Mutations in an antibody Fv against a bacterial DUF2442 domain-containing protein

The target is a DUF2442 domain-containing protein from Bacteria, with the sequence MLKVKNVIANDDYTLFVELSDGRSGIFDVKPYLEKGVFTQLQDLSYFKQVKPFFCGIVWPNEQDLSADTLVHGLKQVKAA
The binder is an antibody Fv, numbered sequentially along each chain, and its starting VH and VL are VH: QVQLQQSGPELVKPGASVKISCKASGYDLTEHFTNWVKQRPGQGLEWIGRILPLYNYINYSEKFKGKATLTADKSSSTAYMHLSSLTSVDSAVYFCARMQQDDGKGTYLGYWGQGTSVTVSS VL: DILLTQSPAILSVSPGERVSLSCRASQSVEKYLHWYQQRTNGSPRPLIKYATTSVSGIPSRFSGSGSGTDFTLNINSVESEDIADYFCQQDYDVTYTFGAGTKLELK

Folding the sequences together gives this model.
Amino acid sequence: MLKVKNVIANDDYTLFVELSDGRSGIFDVKPYLEKGVFTQLQDLSYFKQVKPFFCGIVWPNEQDLSADTLVHGLKQVKAA
Amino acid sequence: QVQLQQSGPELVKPGASVKISCKASGYDLTEHFTNWVKQRPGQGLEWIGRILPLYNYINYSEKFKGKATLTADKSSSTAYMHLSSLTSVDSAVYFCARMQQDDGKGTYLGYWGQGTSVTVSS
Amino acid sequence: DILLTQSPAILSVSPGERVSLSCRASQSVEKYLHWYQQRTNGSPRPLIKYATTSVSGIPSRFSGSGSGTDFTLNINSVESEDIADYFCQQDYDVTYTFGAGTKLELK
């Protein structure tokens, strides 16, 4: 089962995401910031409280994104 | 080809600090996690932490927080580990290792430096 | 942290024998378990990745099996250059751990 091994929030509302199957990269959360429950993520200190949870990621008030959602928007780690 | 060349042996007194280098060749150091691993004489391996220099993402084993500090310098293609407040339990061989990424399959520690011996003696 | 328990700690063999080295994880690591060889005074060398996949350049006498919590490294006909320590390592979790190792020595 694909899981999120590591997630690190950046100051620009992007996440570094590392998946259990070796894929990793940057996921842009900005498109979500105007959508319902995700509007709370606009607070940067709250945004940085993201953690891995089961097959996805979660913020303290239960905003979540699945590993499948993350992988579809992931920009590869070796893009440099 | 990928190579990791570590700095030479260190003999230091208790309470001192040491900075071990790991020079990377054959690849861009900033795009890969460099891991650090401790091996005490006759014992197994302990993971210390890793650094991804491109974004300065650093993970430490809880045991080594406050003991080890990981940095990297892109211009010299060198990763560093600083060990502080050394005591006899810090006497060990320290390895750097580059993570190999096989997209869709996983990762593993694909390339290793030759090791750096640190000896703390009074 | 995920504990990896290797057995036996020491295994004495003659050349040509078939051997199996065990690694057991304290919780499932799925397939994210890797095997390394370390010769005396040497650096670890990857042998088997993802439980069963041979690393490029590794002799075919080495094979891995298992998933979840129970893993085995097999050497189907030991050669004298195989005398070394063997370690399992998991990276299922962001905090990597190693087993304590199995020392393979001549009888």
């Amino acid at each position: 089962m694909l899981k999120v091994k590591n997630v690190i929030a950046n100051d620009d509302y992007t996440l570094f995401v590392e998946l259990s199957d070796g894929r990793s990269g940057i996921f842009d959360v900005k498109p979500y910031l105007e959508k319902g429950v995700f509007t709370q993520l606009q607070d940067l200190s709250y945004f940085k409280q993201v953690k891995p949870f089961f097959c996805g990621i979660v913020w303290p008030n239960e905003q979540d994104l699945s590993a499948d959602t993350l992988v579809h928007g992931l920009k590869q780690v070796k893009a440099a | 080809q990928v190579q990791l060349q570590q700095s030479g042996p260190e003999l230091v007194k208790p309470g001192a600090s040491v900075k071990i280098s790991c020079k990377a060749s054959g690849y861009d150091l900033t795009e890969h996690f460099t891991n650090w691993v401790k091996q005490r004489p006759g014992q197994g391996l302990e993971w210390i932490g890793r650094i991804l220099p491109l974004y300065n993402y650093i993970n430490y084993s809880e045991k080594f927080k406050g003991k080890a500090t990981l940095t990297a310098d892109k211009s010299s293609s060198t990763a560093y580990m600083h060990l502080s407040s050394l005591t006899s339990v810090d006497s060990a061989v320290y390895f750097c290792a580059r993570m190999q990424q096989d997209d869709g399959k996983g990762t593993y520690l694909g390339y290793w430096g030759q090791g750096t011996s640190v000896t703390v003696s009074s | 942290d995920i504990l990896l328990t290797q057995s036996p700690a020491i295994l004495s063999v003659s050349p040509g024998e078939r051997v199996s080295l065990s690694c057991r994880a304290s919780q499932s690591v799925e397939k994210y378990l890797h095997w390394y060889q370390q010769r005396t005074n040497g650096s670890p060398r990857p042998l088997i990745k993802y439980a069963t996949t041979s690393v490029s350049g590794i002799p075919s006498r080495f094979s891995g099996s298992g998933s979840g919590t129970d893993f085995t490294l097999n050497i189907n006909s030991v050669e004298s250059e195989d005398i070394a320590d063997y370690f399992c390592q998991q990276d299922y979790d962001v905090t990597y751990t190693f087993g304590a190792g199995t020392k393979l020595e001549l009888k």
Every structure and every outcome described here was computed by a prediction model; none was measured at the bench.

The first design combined VH Ile58Thr, in CDR-H2, with VL Asp93Glu, in CDR-L3. The pair is predicted to be advantageous, and this design became the template. Neither position explains the gain directly: residue 58 had no steady contact with the target before or after, and residue 93 stayed at the edge of target Lys5, keeping its negative charge. The new contacts appeared elsewhere in VH, where the Glu31 side chain hydrogen-bonded to the backbone of target Ala79 and Leu54 settled against target Val77 and Lys78. The effect may therefore be indirect, and the two mutations cannot be separated.

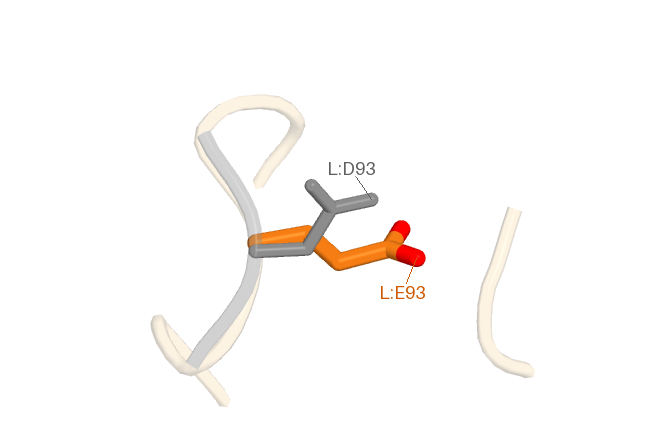
Close-up of VL Asp93Glu, with the old side chain in gray and the new one in orange; target residues would be blue, but none is close enough to be drawn. Only one of the repeated predictions is pictured each time, with dashes for its possible hydrogen bonds; some don't hold up in repeat predictions, and the text doesn't count them.

Next came VL Glu30Asp alone, in CDR-L1. It is predicted to be tolerated, with affinity essentially unchanged, so the template stayed as it was. Glu30 had no steady partner, while the Asp30 side chain formed a hydrogen bond to the backbone of target Met1. VH Thr107 also gained a hydrogen bond to target Lys5, but VL Val94 lost its packing against that same lysine. Asp and Glu carry the same charge and differ little in size, which probably accounts for the small effect.

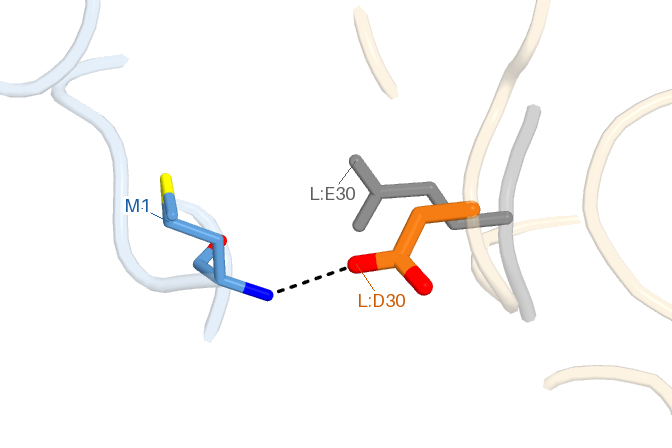
Close-up of VL Glu30Asp, with target Met1 drawn.

The following design carried four mutations: VH Glu31Asp+Tyr57Arg+Gly106Arg and VL Tyr92Asp. Together they are expected to hurt badly, and the template was kept. The model could not place this variant with confidence, so only the old contacts can be discussed. In the template, VH Tyr57 in CDR-H2 packed against target Ile8 and Phe16 and hydrogen-bonded to Asn10. VH Glu31 held Lys78 and Ala79, the backbone of VH Gly106 paired with that of Asp21, and VL Tyr92 lay against Lys3. Arginine lacks tyrosine's aromatic ring, a plausible problem beside Ile8 and Phe16, but four simultaneous changes leave the blame shared.

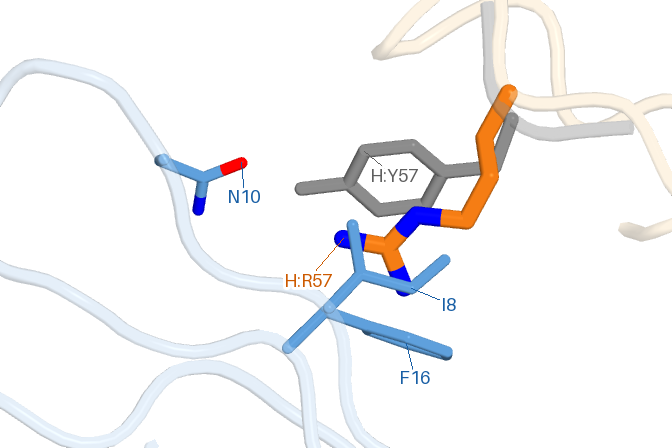
Close-up of VH Tyr57Arg, laid onto the earlier design's pose, with target Ile8, Asn10 and Phe16 drawn.

VH Tyr57Lys was then made by itself. Predicted affinity decreases sharply, and the template did not change. Here the loss belongs to one position. The tyrosine had offered both a ring to target Ile8 and Phe16 and a hydrogen bond to Asn10; with lysine there, the model no longer gave a dependable complex. A flexible, charged chain is likely a poor substitute for an aromatic one against these hydrophobic residues.

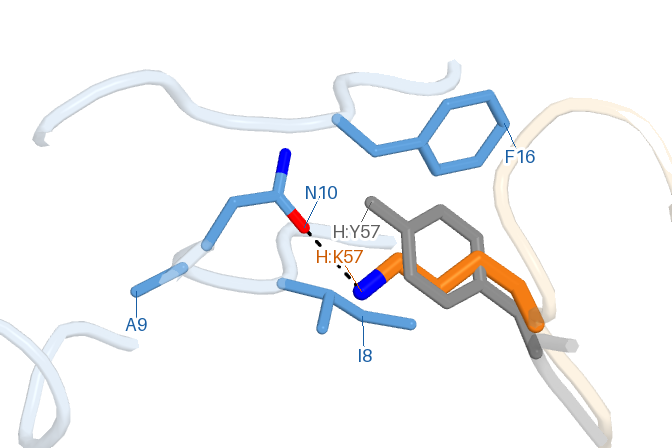
Close-up of VH Tyr57Lys, with target Ile8, Ala9, Asn10 and Phe16 drawn.

Another design changed four VH residues at once: Glu31Phe+Arg50His+Leu52Val+Gln101Asn. The combination is predicted to be severely damaging, so it was set aside. Each residue had been in use. Arg50 formed a salt bridge with target Glu18, Leu52 packed on Phe16, Glu31 touched Lys78 and Ala79, and Gln101 in CDR-H3 hydrogen-bonded to Ser24 and to the backbone of Gly22. The replacements gave no reliable pose. Histidine is less dependably positive than arginine and valine is smaller than leucine, so weaker contacts at Glu18 and Phe16 are a reasonable suspicion, though no single mutation can be singled out.

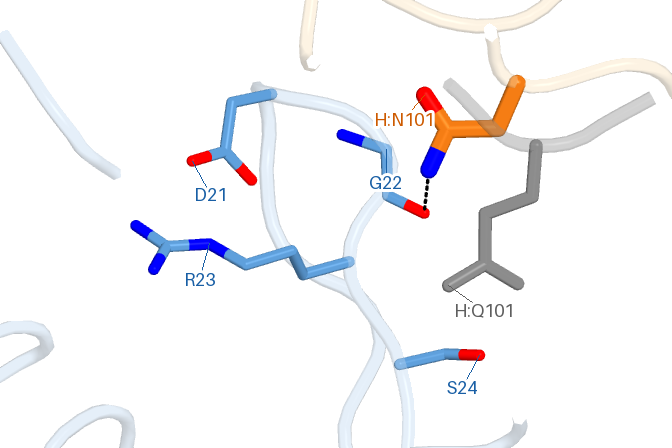
Close-up of VH Gln101Asn, with target Asp21, Gly22, Arg23 and Ser24 drawn.

VH Leu52Asp+Tyr57Leu+Lys105Phe+Thr107Asp came next, spanning CDR-H2 and CDR-H3. This design too is expected to hurt binding greatly, and the template remained in place. Leu52 and Tyr57 had both packed on target Phe16, the backbone of Lys105 had paired with that of Asp21, and Thr107 had only grazed Lys5 and Gly22. No trustworthy arrangement was found for the variant. Putting a charged aspartate where leucine met Phe16 probably costs hydrophobic contact, but the other three changes may matter as well.

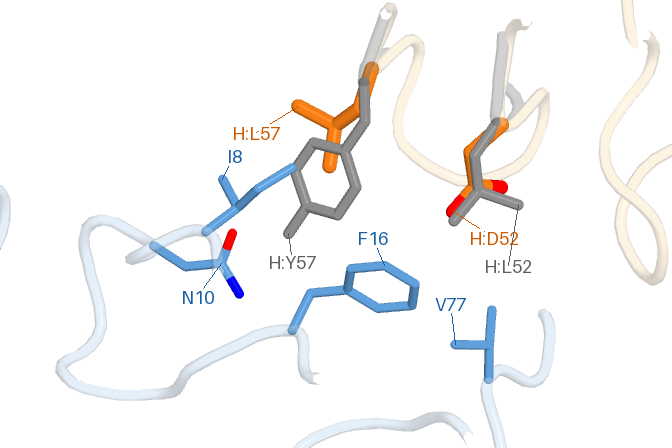
Close-up of VH Tyr57Leu and Leu52Asp, laid onto the earlier design's pose, with target Ile8, Asn10, Phe16 and Val77 drawn.

VH Gly106Ala, in CDR-H3, was a single mutation. It is predicted to be advantageous, and the design became the new template. The backbone hydrogen bond of residue 106 moved from target Asp21 to Gly22. Nearby, VH Lys105 gained a salt bridge with Asp21 and packing on Asp21 and Gly22, while Gln101 lost its contacts with Gly22 and Asp103 left Arg23. The new pairing of opposite charges between Lys105 and Asp21 may more than repay those losses.

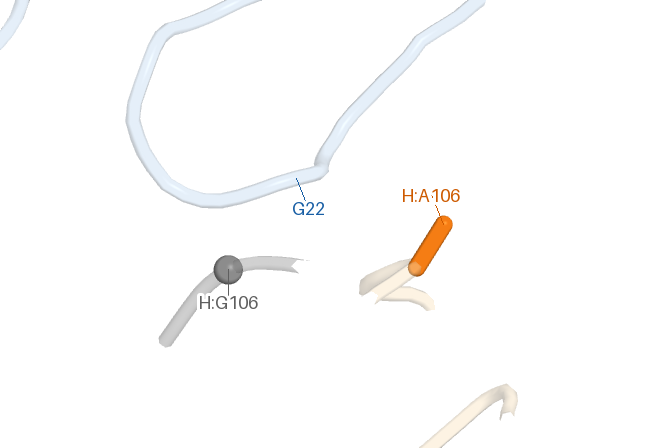
Close-up of VH Gly106Ala, with the old binder laid onto the new pose and target Gly22 drawn.

The next design joined VH Thr30Val+Leu54Phe+Lys105Arg with VL Val94Leu. Predicted affinity decreases, plainly though not drastically, and the template was retained. Most contacts survived. Phe54 still packed on target Val77 and Ala79, Arg105 kept the salt bridge with Asp21 while sitting close to the like-charged Arg23, and residue 30 still only skimmed Ala79. VL Leu94 held Asn6 but let go of Lys5, and VL Tyr50 lost its hydrogen bond to the backbone of Asp21. These modest losses may contribute, but they do not show which mutation is responsible.

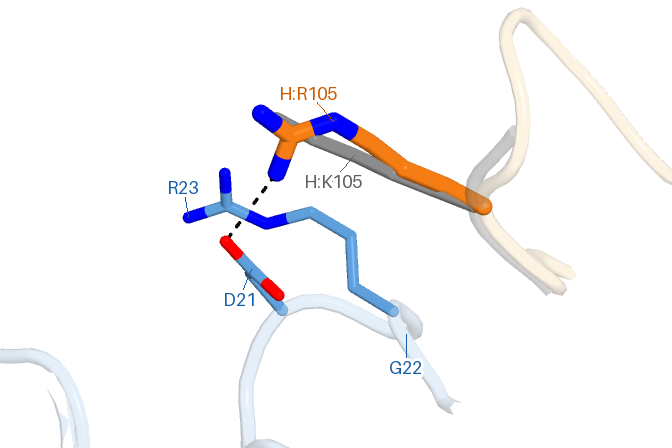
Close-up of VH Lys105Arg, with target Asp21, Gly22 and Arg23 drawn.

Four VL mutations followed together: Lys31Asp+Tyr50Arg+Val55Ile+Glu93Gly. As a set they are predicted to be advantageous, and this design took over as the template. The contacts do not make the reason obvious. Tyr50 gave up its hydrogen bond to the backbone of target Asp21, positions 31 and 55 had no steady contact either way, and residue 93 remained marginal to Lys5. In VH, Tyr55 gained packing on Phe16 and Tyr57 exchanged a hydrogen bond to Asn10 for one to Asn6, but Phe33 lost Phe16 and Glu31 lost Lys78. The benefit belongs to the set, not to any one member.

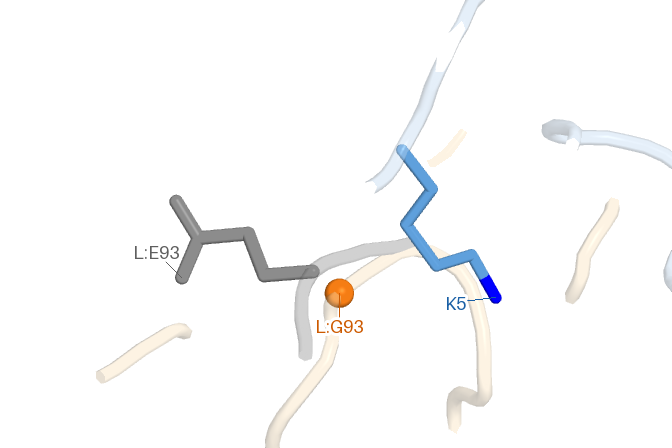
Close-up of VL Glu93Gly, with target Lys5 drawn.

VH Lys105Gly was next combined with VL Glu30Asp+Tyr92Asp+Gly93Asp. The combination is predicted to be highly damaging, and the template stood. Lys105 had packed on target Asp21 and Arg23, and VL Glu30 now formed a salt bridge with Lys3; Tyr92 and Gly93 made only light contact. The model lost confidence in the complex. Glycine has no side chain to replace lysine's packing, a likely cost, but the three VL changes cloud the picture.

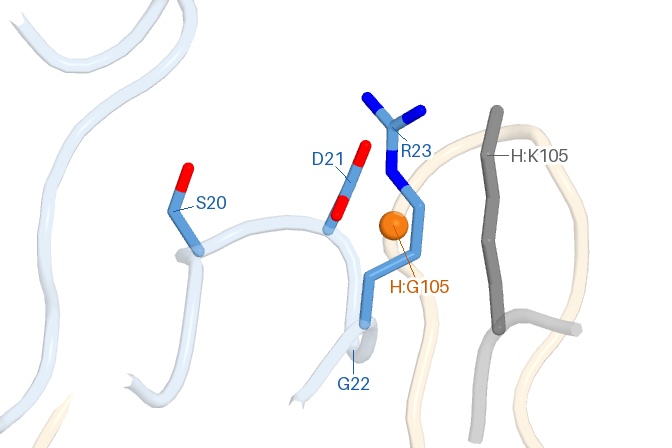
Close-up of VH Lys105Gly, laid onto the earlier design's pose, with target Ser20, Asp21, Gly22 and Arg23 drawn.

VH Gly104Ala was paired with VL Glu30Asp. Predicted affinity decreases steeply, so the pair was not carried forward. Residue 104 lightly touched target Gly22, Arg23 and Gln76 before and after, adding a slight contact with Lys78. The clearer change was in VL, where Asp30 no longer formed the salt bridge with Lys3. Losing that charge pair may contribute. The same VL mutation had been neutral in an earlier template, where Glu30 had no steady partner, so its cost may depend on context, or the alanine may be to blame.

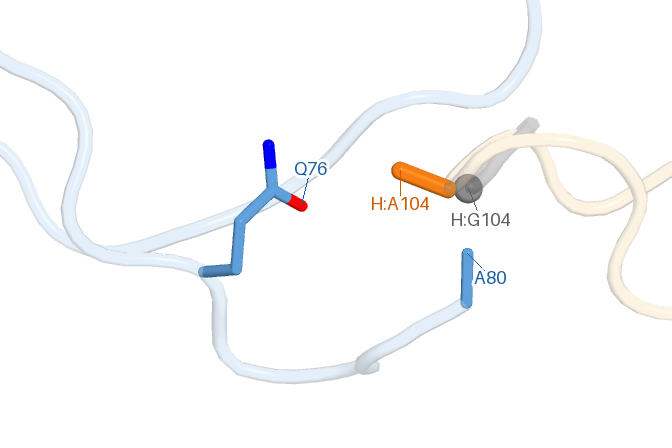
Close-up of VH Gly104Ala, with target Gln76 and Ala80 drawn.

VH Leu52Tyr was tested alone. It is expected to hurt, by a clear but not extreme margin, and the template was unchanged. Tyr52 still packed on target Phe16, and Lys105 even regained its salt bridge with Asp21, so the contacts do not explain the loss. Tyrosine's greater size may simply suit this spot less well than leucine.

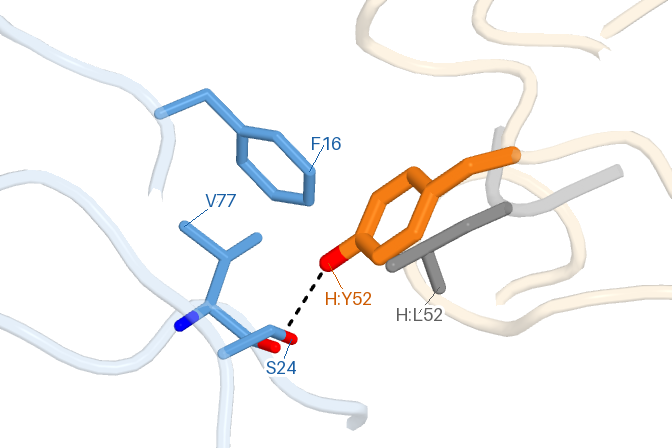
Close-up of VH Leu52Tyr, with target Phe16, Ser24 and Val77 drawn.

VH Lys105Gly then returned with only VL Tyr92Asp beside it. The pair is predicted to be very damaging, leaving the template as it stood. Again lysine's packing on target Asp21 and Arg23 was removed, and again no confident complex resulted. Changes at VL 30 and 93 are therefore not needed for a large loss. Tyr92 had only light contact with Lys3 and Lys5, so the missing lysine side chain is the likelier cause, though not a proven one.

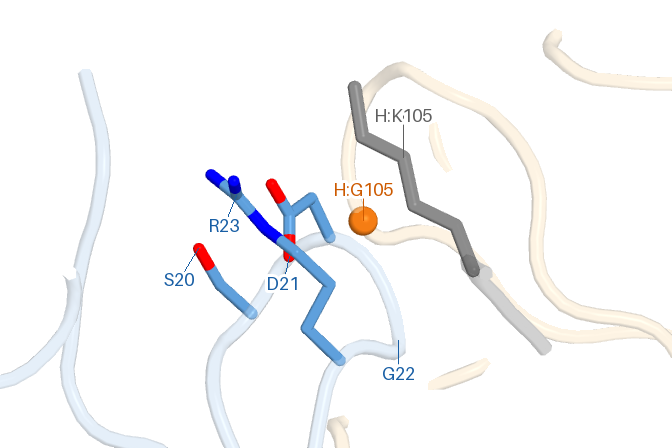
Close-up of VH Lys105Gly in the design with VL Tyr92Asp, laid onto the earlier design's pose, with target Ser20, Asp21, Gly22 and Arg23 drawn.

In another pairing, VH Lys105Gly was joined by VH Phe33Tyr. Predicted affinity again decreases by a large amount, and the template held. Phe33, in CDR-H1, had only brushed target Glu18, and tyrosine is a close relative. The loss of Lys105's side chain is again the more plausible reason, but glycine was not isolated here either.

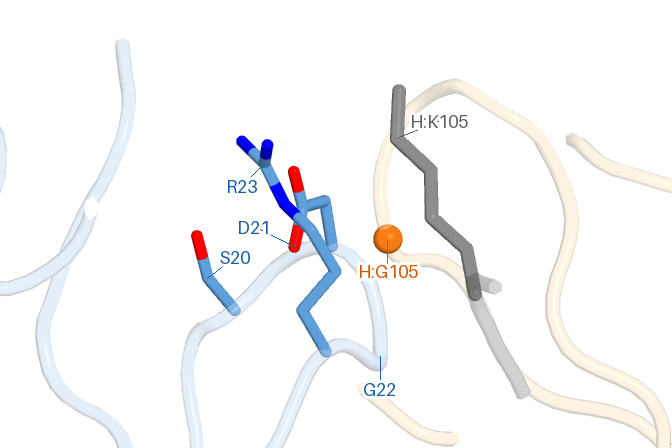
Close-up of VH Lys105Gly in the design with VH Phe33Tyr, laid onto the earlier design's pose, with target Ser20, Asp21, Gly22 and Arg23 drawn.

VH Arg50Pro+Leu52Ile+Leu54Val+Gly104Leu altered three CDR-H2 positions and one in CDR-H3. The set is predicted to be profoundly damaging, and the template was kept. Arg50 had bridged to target Glu18 despite the nearby like charge of Lys5, Leu52 had packed on Phe16, and Leu54 on Val77. With these changes the model found no dependable pose. Proline cannot supply the positive charge that faced Glu18, which probably matters, but the other mutations share the suspicion.

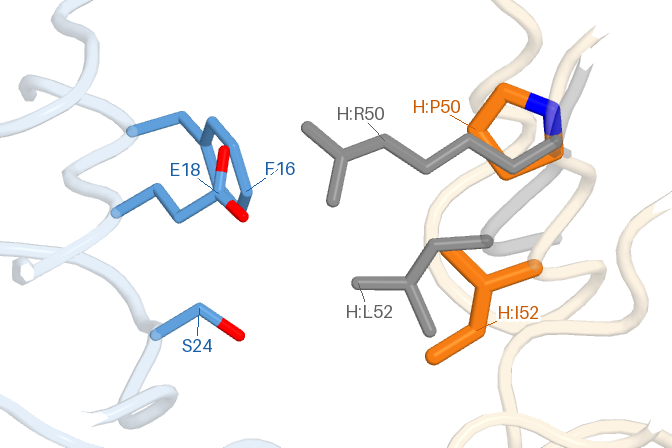
Close-up of VH Leu52Ile and Arg50Pro, laid onto the earlier design's pose, with target Phe16, Glu18 and Ser24 drawn.

The next design held VH Arg50Lys+Leu54Ile+Tyr57Trp and VL Tyr32Arg. It is expected to hurt severely, and the template was not replaced. Tyr57 had hydrogen-bonded to target Asn6 and Glu18 while packing on Ile8, Phe16 and Glu18. VL Tyr32 had packed on Ser20 and Asp21, with its side chain hydrogen-bonded to the backbone of Ser20. Lysine preserves the charge at 50 and tryptophan the aromaticity at 57, yet confidence in the pose was lost. Tryptophan's larger size and its lack of a hydroxyl may be part of the reason, but the four effects cannot be divided.

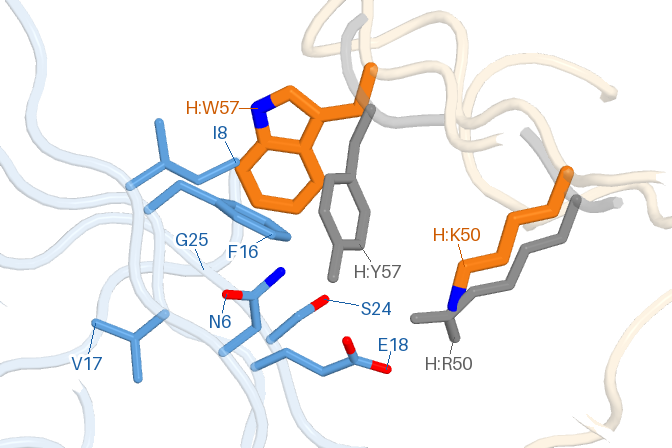
Close-up of VH Tyr57Trp and Arg50Lys, laid onto the earlier design's pose, with target Asn6, Ile8, Phe16, Val17, Glu18, Ser24 and Gly25 drawn.

The best design overall was the one that introduced the four VL mutations Lys31Asp+Tyr50Arg+Val55Ile+Glu93Gly, on top of VH Ile58Thr and Gly106Ala. Its predicted affinity is far higher than that of the starting design, and its sequence is VH: QVQLQQSGPELVKPGASVKISCKASGYDLTEHFTNWVKQRPGQGLEWIGRILPLYNYTNYSEKFKGKATLTADKSSSTAYMHLSSLTSVDSAVYFCARMQQDDGKATYLGYWGQGTSVTVSS VL: DILLTQSPAILSVSPGERVSLSCRASQSVEDYLHWYQQRTNGSPRPLIKRATTSISGIPSRFSGSGSGTDFTLNINSVESEDIADYFCQQDYGVTYTFGAGTKLELK

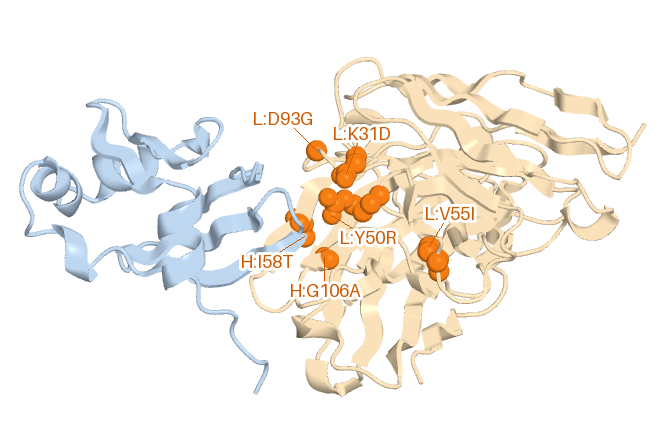
The whole final complex, with the target in pale blue, the binder in pale orange, and the side chains that differ from the start as orange spheres.

For this target, the predictions favor a CDR-H2 that sets hydrophobic and aromatic side chains against Phe16, Ile8 and Val77, with a positive charge facing Glu18. Tyrosine at VH 57 has the firmest support: lysine alone was badly damaging, and arginine, leucine and tryptophan all appeared in failing combinations. Leucine is favored at VH 52, where tyrosine alone was worse and valine, aspartate and isoleucine fared badly in company. Arginine at VH 50 and leucine at VH 54 also look worth keeping, though their replacements were never tested alone. VH Tyr55 packs on Phe16, Ile26 and Val77 but was never varied.

In CDR-H3, alanine is preferred to glycine at VH 106, while lysine at 105 seems valuable near Asp21: glycine there accompanied three large losses, always with other changes. In VL, Glu30 can pair with Lys3, Tyr32 serves Ser20 and Asp21, and Val94 packs on Lys5 and Asn6; the evidence for keeping each is suggestive, not isolated. What the predictions advise against most clearly is replacing the tyrosine at VH 57, and, with less certainty, stripping the side chain from VH 105 or changing several CDR-H2 contact residues at once.